User: My target is a peptidase C39-like domain-containing protein from Myxococcales.

Target sequence: MYEVGLRLAQTPSRYVLEALLDALAWHNAGWYLEQWEARLRPPKSAAAAGVRWTPDAPAVSAEFQDAPLVFERGWASCGPIAAITVGYARAADRARGVSLEDTHHTHRVVLRLQGQPGLQQQWHAYHQAGARLVDPTATMRRV

Starting minibinder: MSRSRAGLTNEERKEAAKQRYIREALAQARQDAGGEAISDDELRMLERNLDILLSRVFSREDR

Modelled complex:
Amino acid sequence: MYEVGLRLAQTPSRYVLEALLDALAWHNAGWYLEQWEARLRPPKSAAAAGVRWTPDAPAVSAEFQDAPLVFERGWASCGPIAAITVGYARAADRARGVSLEDTHHTHRVVLRLQGQPGLQQQWHAYHQAGARLVDPTATMRRV
Amino acid sequence: MSRSRAGLTNEERKEAAKQRYIREALAQARQDAGGEAISDDELRMLERNLDILLSRVFSREDR
Repeated sequence: MYEVGLRLAQTPSRYVLEALLDALAWHNAGWYLEQWEARLRPPKSAAAAGVRWTPDAPAVSAEFQDAPLVFERGWASCGPIAAITVGYARAADRARGVSLEDTHHTHRVVLRLQGQPGLQQQWHAYHQAGARLVDPTATMRRV
Repeated sequence: MSRSRAGLTNEERKEAAKQRYIREALAQARQDAGGEAISDDELRMLERNLDILLSRVFSREDR
């Protein structure tokens, strides 16, 4: 289990966040491939596992958990949730013989402004599947 | 005409591919800062986490 700790004086740029999430997704892809080789079938996504979405605003102390940690804790922010779905999709492609450089699954971090008090989400991580932008939290319960 | 004339091992090719990915990610982060310097601590944190996170997938046999 692994958790990326962000201990920065300033919120990192979108591209730094996307780079971290992309690497976390590859880490999750490797984990899924290992699970399948061991004949284990972990959940396909945070949503499928019944993980609760915690839409906290990003901060310099934001943390990114890998798939086994998210599944054990039962809660995650949008970043780790997206990195699980991207990781699973990449692992499935790798199992079908698609090379690392040919993946069309990645992340897109978009600033999502909230117009009302009490809605604290400032940015959101999406699963970019080729030309499609998928929100992996869309069916999840918010906590 | 790209060839492995240096005789790189499979392990050396895998490590080089990982390090290329990390260099590109660091370069992109610097560009995105838009003229603001990213601190050395931020770059070291990013590089360390990328090295850890990518090791599992870049060490696997490509099938």

How does this design sit?

Reply: Mainly on its second helix. Binder Met45, Leu46, Asn49, Leu53, Leu54 and Val57 cover a largely nonpolar target surface including Leu8, Val16, Leu20, Ala23, Leu24 and Trp26. Binder Arg56 and Arg60 form salt bridges with target Glu34 and Glu37. From the first helix, Tyr21 hydrogen-bonds to target Asp22, and Asp32 rests against target Tyr15.

All structures and binding effects here are computed, not measured. Each step is compared with the current lead, the best design so far.

User: Is p.Leu53His + p.Asp62Asn likely to strengthen binding?

Reply: No, it probably weakens it greatly. Leu53 sits among target Val4, Ala23, Leu24 and His27, while Asp62 only grazes target Arg94. The variant cannot be placed reliably. Polar histidine may suit that greasy patch poorly, though neither replacement is tested alone.

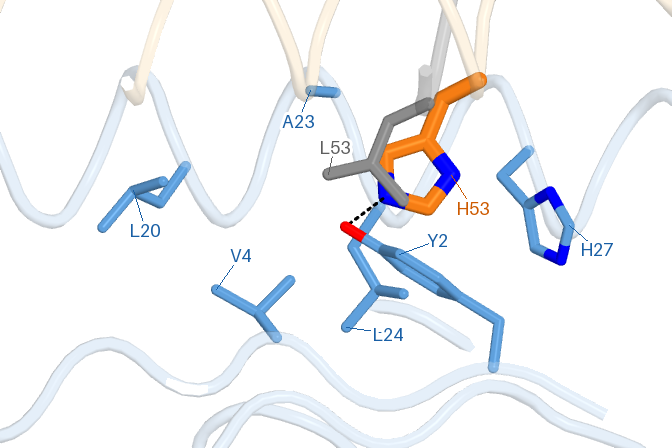
The p.Leu53His site near target Val4, Ala23, Leu24 and His27, with the old side chain gray, the new one orange and target residues blue. Throughout, dashed lines are the polar contacts of just the one model drawn; the text goes by what most predictions agree on, which may be fewer bonds.

User: Would p.Asn49Asp hurt how this binder sticks?

Reply: Yes, it's predicted to hurt. Both side chains touch target Leu20, and binder Arg56 gains contact with target Trp31. The likely cost is placing a charge against a nonpolar surface.

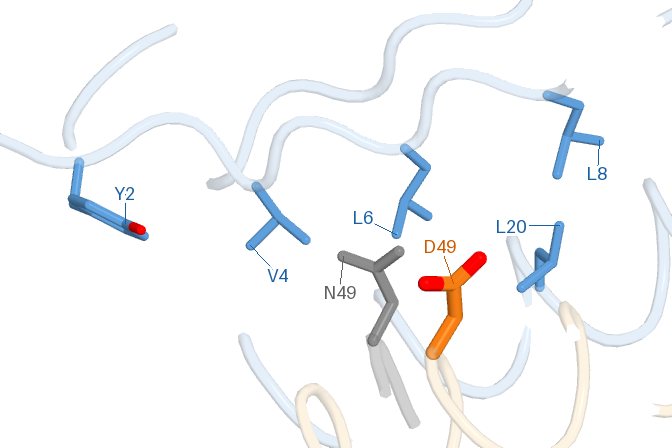
The p.Asn49Asp site with target Leu6, Leu8 and Leu20.

User: Characterise the effect of p.Asn49Ile on binding.

Reply: Neutral: predicted binding is about the same. Isoleucine keeps target Leu20 and also reaches Leu6, but the extra contact brings no evident benefit. The starting design remains the current lead.

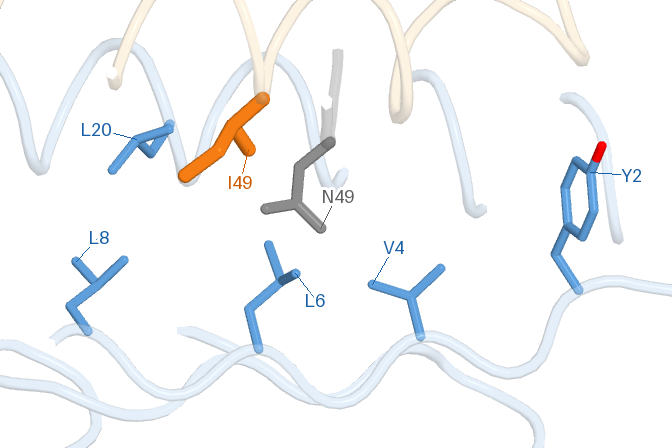
The p.Asn49Ile site with target Leu6, Leu8 and Leu20.

User: Up, down or flat: how does p.Leu53Phe + p.Leu54Arg affect binding?

Reply: Down, sharply, in the prediction. The leucines cover the target helix around Ala23, Leu24 and Trp26, and no dependable pose emerges without them. A bulky ring and a charged chain may fit badly there.

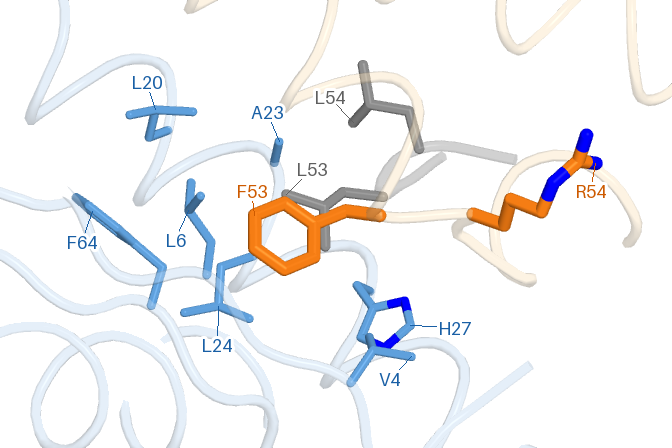
The p.Leu53Phe + p.Leu54Arg sites with target Leu20, Ala23, Leu24 and His27.

User: Is p.Phe58Leu + p.Arg60Lys likely to strengthen binding?

Reply: No, it probably weakens it severely. Phe58 contacts target Leu100, while Arg60 lies against target Leu33 and pairs with Glu37. The replacements preserve chemical class, yet the variant's placement is uncertain. Shorter reach is one possible reason.

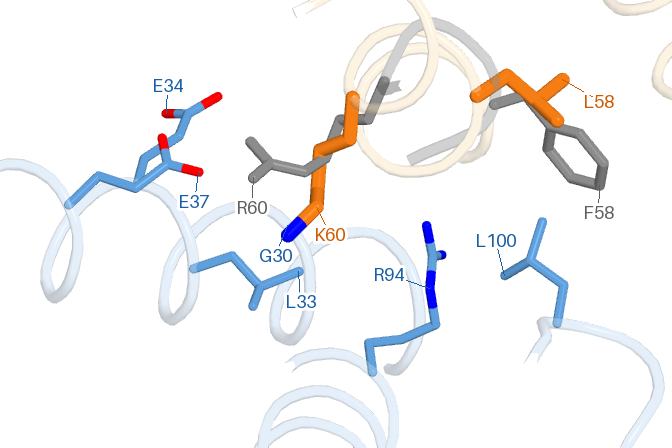
The p.Phe58Leu + p.Arg60Lys variant overlaid on the earlier pose, with target Leu33, Glu37 and Leu100.

User: Would p.Val57Pro hurt binding?

Reply: Yes, it's predicted to hurt badly. Valine's contact with target Trp26 disappears, and binder Leu54 and Phe58 lose target Trp26 and Leu100. Proline lacks the backbone hydrogen that helices rely on, so it may distort this stretch.

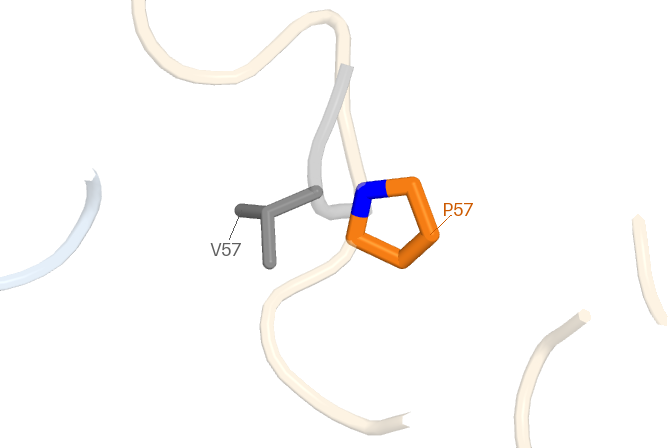
The p.Val57Pro site, with the old binder overlaid on the new pose and no target residue close enough to draw.

User: Characterise the effect of p.Tyr21Leu.

Reply: Strongly unfavourable for predicted binding. Tyrosine hydrogen-bonds to target Asp22, whereas leucine makes no lasting contact. The loss could reflect either the ring's reach or its hydroxyl.

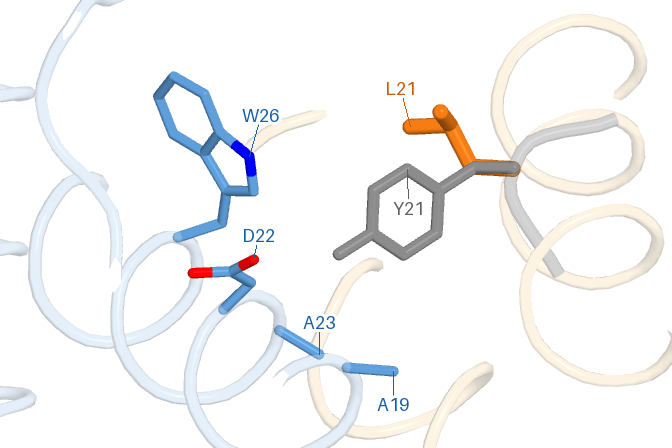
The p.Tyr21Leu site with target Asp22 and Trp26.

User: Up, down or flat for p.Leu50Val + p.Leu54Ile?

Reply: Far down, as modelled. Leu50 brushes target Ala19 and Ala23, and Leu54 rests on target Ala23 and Trp26. The variant has no trustworthy pose. Both new residues branch near the backbone, which may strain the helix or its fit.

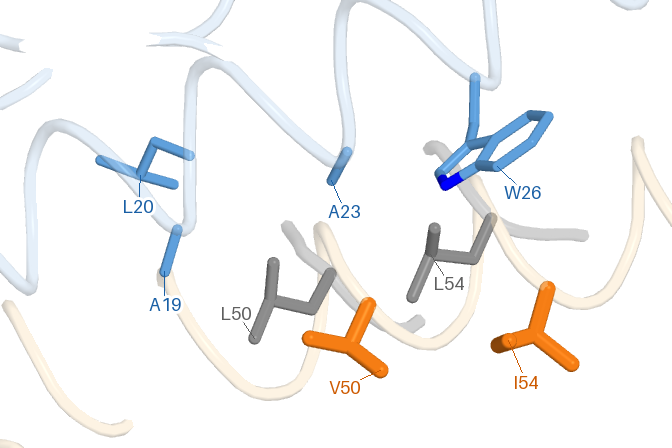
The p.Leu50Val + p.Leu54Ile variant overlaid on the earlier pose, with target Ala19, Ala23 and Trp26.

User: Is p.Glu42Gln likely to strengthen binding?

Reply: Yes, likely. Glutamate has no stable partner, but glutamine lies against target Pro12 and hydrogen-bonds to the Ser13 backbone. Its neutral amide can donate hydrogen bonds, which plausibly suits this loop. Binder Leu50 and Arg56 gain packing, although Tyr21 loses its bond to target Asp22. This becomes the current lead.

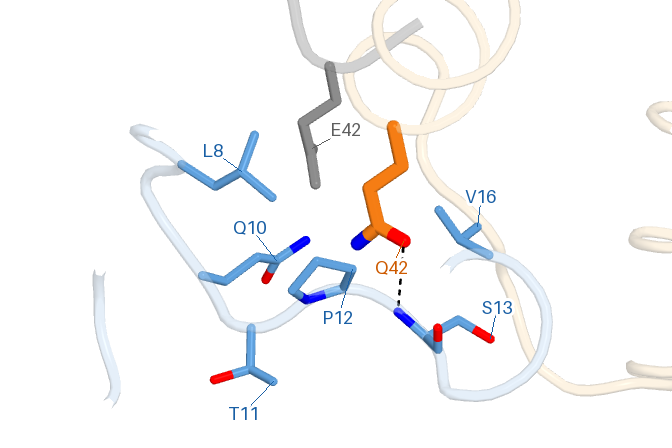
The p.Glu42Gln site with target Gln10, Thr11, Pro12 and Ser13.

User: Would p.Asn49Gly + p.Arg63Phe hurt binding?

Reply: No, it's actually expected to help. Binder position 63 trades a salt bridge with target Glu37 for packing on Trp26, Leu33 and Leu100, natural partners for an aromatic ring. Gly49 only skims target Leu6 and Leu20, while Gln42 adds hydrogen bonds to target Gln10 and the Thr11 backbone. Credit cannot be divided, and both replacements carry forward.

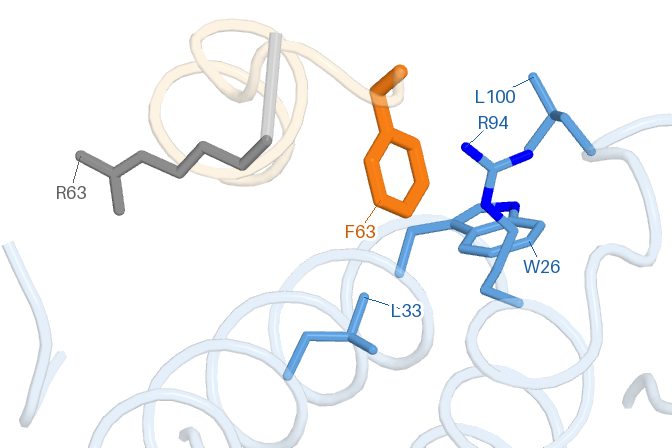
The p.Arg63Phe site with target Trp26, Leu33 and Leu100, the old binder overlaid on the new pose.

User: Characterise the effect of p.Gln28Lys + p.Ile38Leu.

Reply: Favourable: predicted binding improves. Binder position 28 makes no steady contact either way, and Leu38 touches target Tyr15 more lightly than isoleucine does. Binder Leu50 and Leu53 gain target Leu20, while Phe63 loses target Leu33. Contacts at the replaced sites don't explain the gain. Both join the current lead.

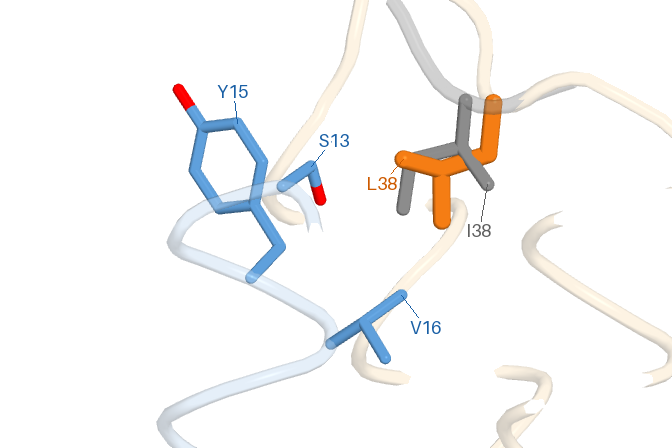
The p.Ile38Leu site with target Ser13, Tyr15 and Val16.

User: Up, down or flat for p.Ala29Met + p.Asp32Asn?

Reply: Steeply down, by prediction. Ala29 grazes target Tyr15, whereas methionine reaches Val16, Ala19 and Leu20. Binder position 32 stays on target Tyr15, but the pose shifts and binder Ala33 and Glu36 lose that ring. The larger side chain may act as a wedge.

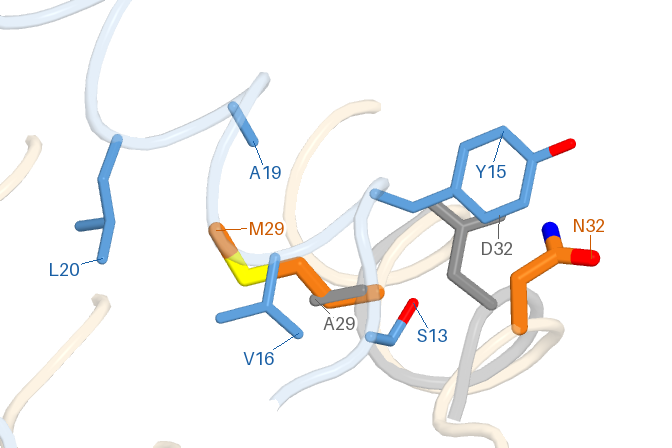
The p.Ala29Met + p.Asp32Asn sites with target Tyr15, Val16 and Ala19, the old binder overlaid on the new pose.

User: Is p.Gln42Leu + p.Met45Val likely to strengthen binding?

Reply: No, a large loss is predicted. Leucine cannot reproduce Gln42's hydrogen bonds to the target loop. Met45 spans target Leu8, Gln10 and Pro12, while valine scarcely reaches Leu8. Together they appear to release the loop.

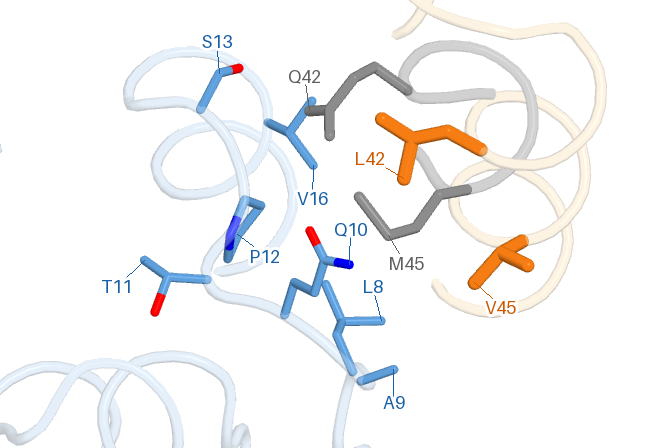
The p.Gln42Leu + p.Met45Val sites with target Leu8, Gln10, Pro12 and Ser13.

User: Would p.Ala33Gln + p.Leu53Ile hurt binding?

Reply: Yes, it's predicted to hurt greatly. Ile53 keeps leucine's partners and adds target Phe64. Gln33, however, loses alanine's contact with target Tyr15, and binder Glu36 loses its hydrogen bond there. A small residue may fit best beside that ring, though either replacement could be responsible.

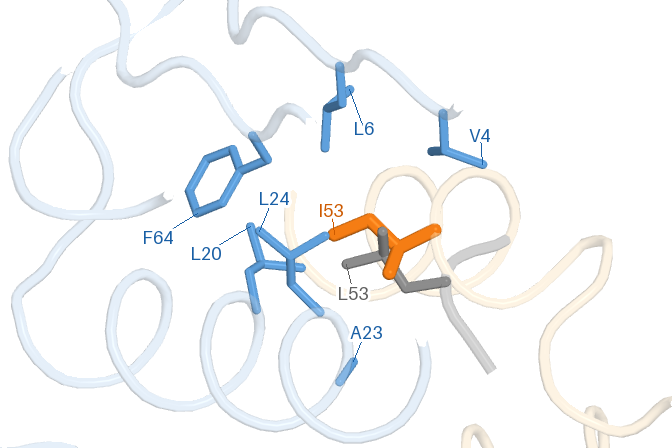
The p.Leu53Ile site with target Leu6, Leu20, Leu24 and Phe64.

User: Characterise the effect of p.Arg56His + p.Phe63Ile.

Reply: Unfavourable: modelled binding suffers. His56 hydrogen-bonds to target Met1, Tyr2 and Glu34 but gives up the Glu34 salt bridge. Ile63 keeps target Trp26 and exchanges Leu100 for Leu33. The new contacts seemingly fail to make up for the lost charge and ring.

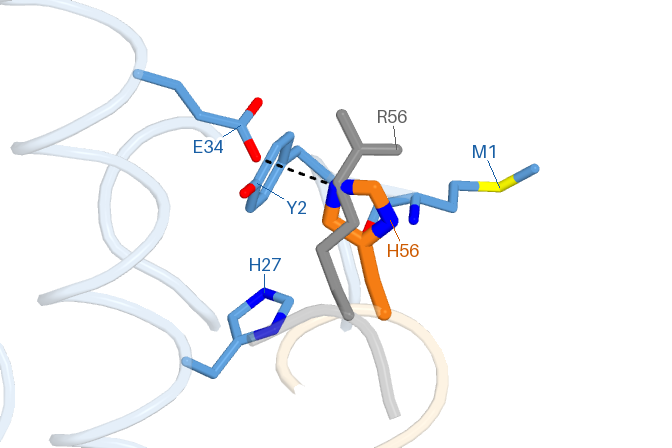
The p.Arg56His site with target Met1, Tyr2 and Glu34.

User: Up, down or flat for p.Gly49Phe + p.Leu50Phe?

Reply: Down, by a wide computed margin. Phe49 reaches target Val4, Gly5 and Leu6, and position 50 extends from target Leu20 to Ala19 and Ala23. Yet the binder shifts, losing hydrogen bonds to target Tyr15 and Thr11. The rings may crowd a close-fitting surface.

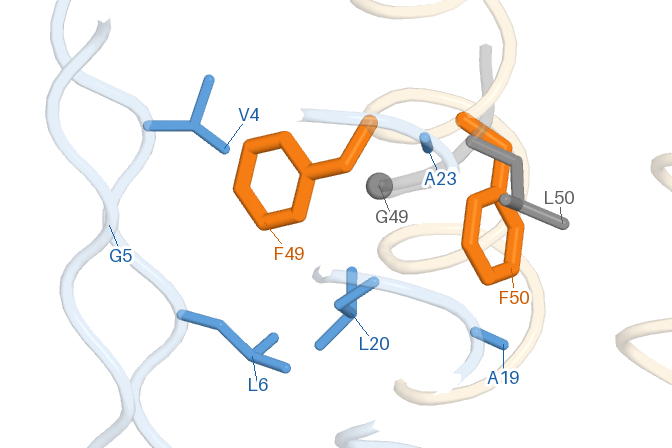
The p.Gly49Phe + p.Leu50Phe sites with target Val4, Leu6, Leu20 and Ala23.

User: Is p.Asp41Asn likely to strengthen binding?

Reply: No, it probably weakens it greatly. Asp41 only brushes target Gln10, and asparagine has no steady partner. The pose moves, and binder Tyr21 leaves target Trp26 while Ala33 and Glu36 leave target Tyr15. The local contacts don't explain so large an effect.

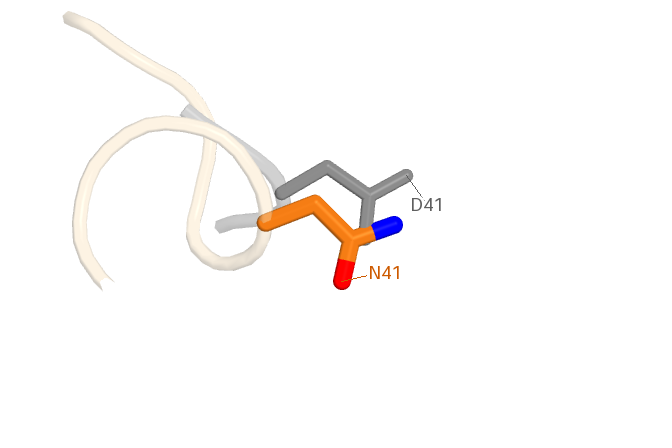
The p.Asp41Asn site, with the old binder overlaid on the new pose and no target residue near enough to show.

User: Would p.Met45Phe hurt binding?

Reply: Yes, it's predicted to hurt. The ring keeps target Leu8 but trades Gln10 and Pro12 for Leu6, Leu20 and Phe64. Binder Gln42 loses its bonds to target Gln10 and Thr11, suggesting the new packing costs some hold on the loop.

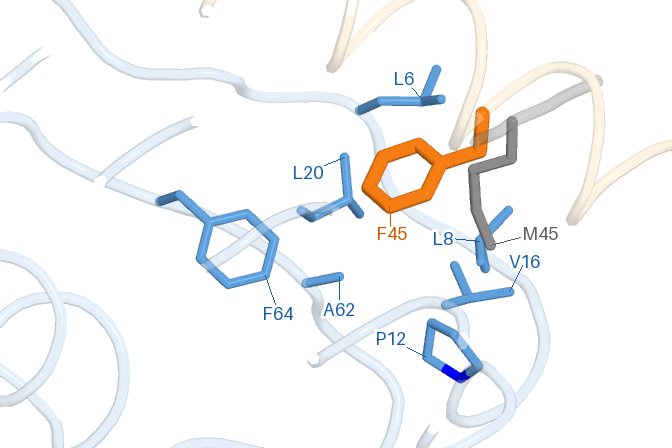
The p.Met45Phe site with target Leu6, Leu8, Leu20 and Phe64.

User: Characterise the effect of p.Gln42Glu + p.Met45Tyr.

Reply: Unfavourable: binding is expected to suffer. Tyr45 packs broadly, including on target Leu6, Pro12 and Leu20, but Glu42 keeps only the bond to the target Ser13 backbone. Again, wider packing apparently cannot offset lost hydrogen bonds.

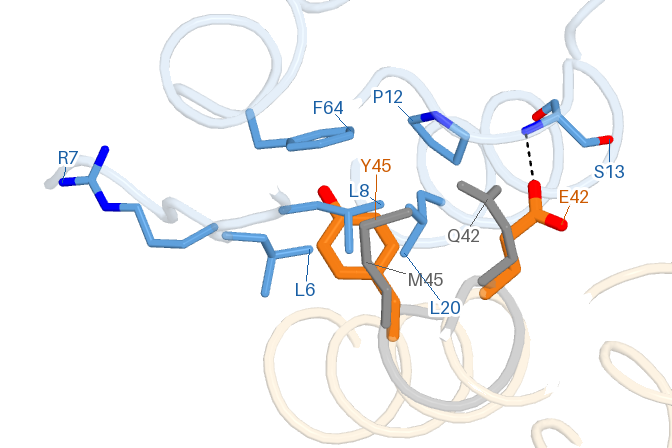
The p.Gln42Glu + p.Met45Tyr sites with target Leu6, Pro12, Ser13 and Leu20.

User: Which design comes out best?

Reply: The one carrying p.Gln28Lys + p.Ile38Leu + p.Glu42Gln + p.Asn49Gly + p.Arg63Phe. Its interface is confidently modelled, and its predicted binding is far better than the starting design's.

Final sequence: MSRSRAGLTNEERKEAAKQRYIREALAKARQDAGGEALSDDQLRMLERGLDILLSRVFSREDF

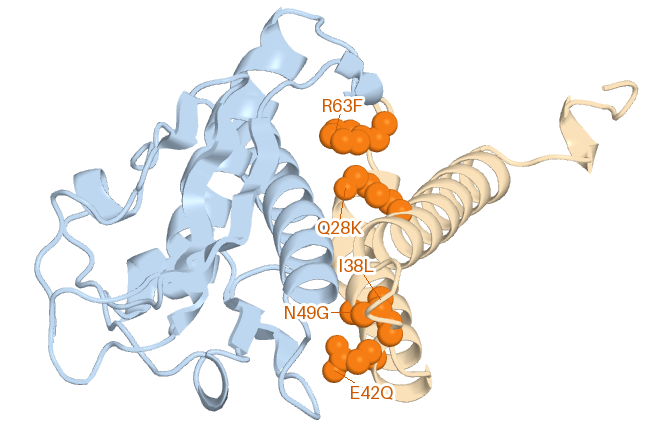
The final complex, with the target pale blue, the binder pale orange and side chains that differ from the start as orange spheres.

User: What does this target want from a binder?

Reply: The predictions favour a helix with leucines at binder positions 46, 50, 53 and 54 over the target's Leu20 and Ala23 patch. At one end, binder Gln42 hydrogen-bonds to the target loop from Gln10 to Ser13, with flexible Met45 alongside. At the other, binder Tyr21, Val57 and Phe63 gather around target Trp26, while Arg56 and Arg60 pair with target Glu34 and Glu37. Binder Asp32, small Ala33 and Glu36 hold target Tyr15. Only Gln42's benefit is isolated, since the other retained replacements arrive in pairs.

In the binder, the predictions disfavour proline at 57, aspartate at 49, leucine at 21, asparagine at 41 and aromatic rings at 45. Paired steps also caution against replacing the central leucines or adding bulk at 29 and 33. Extra packing is a poor trade when it displaces hydrogen bonds to the target's loop and Tyr15.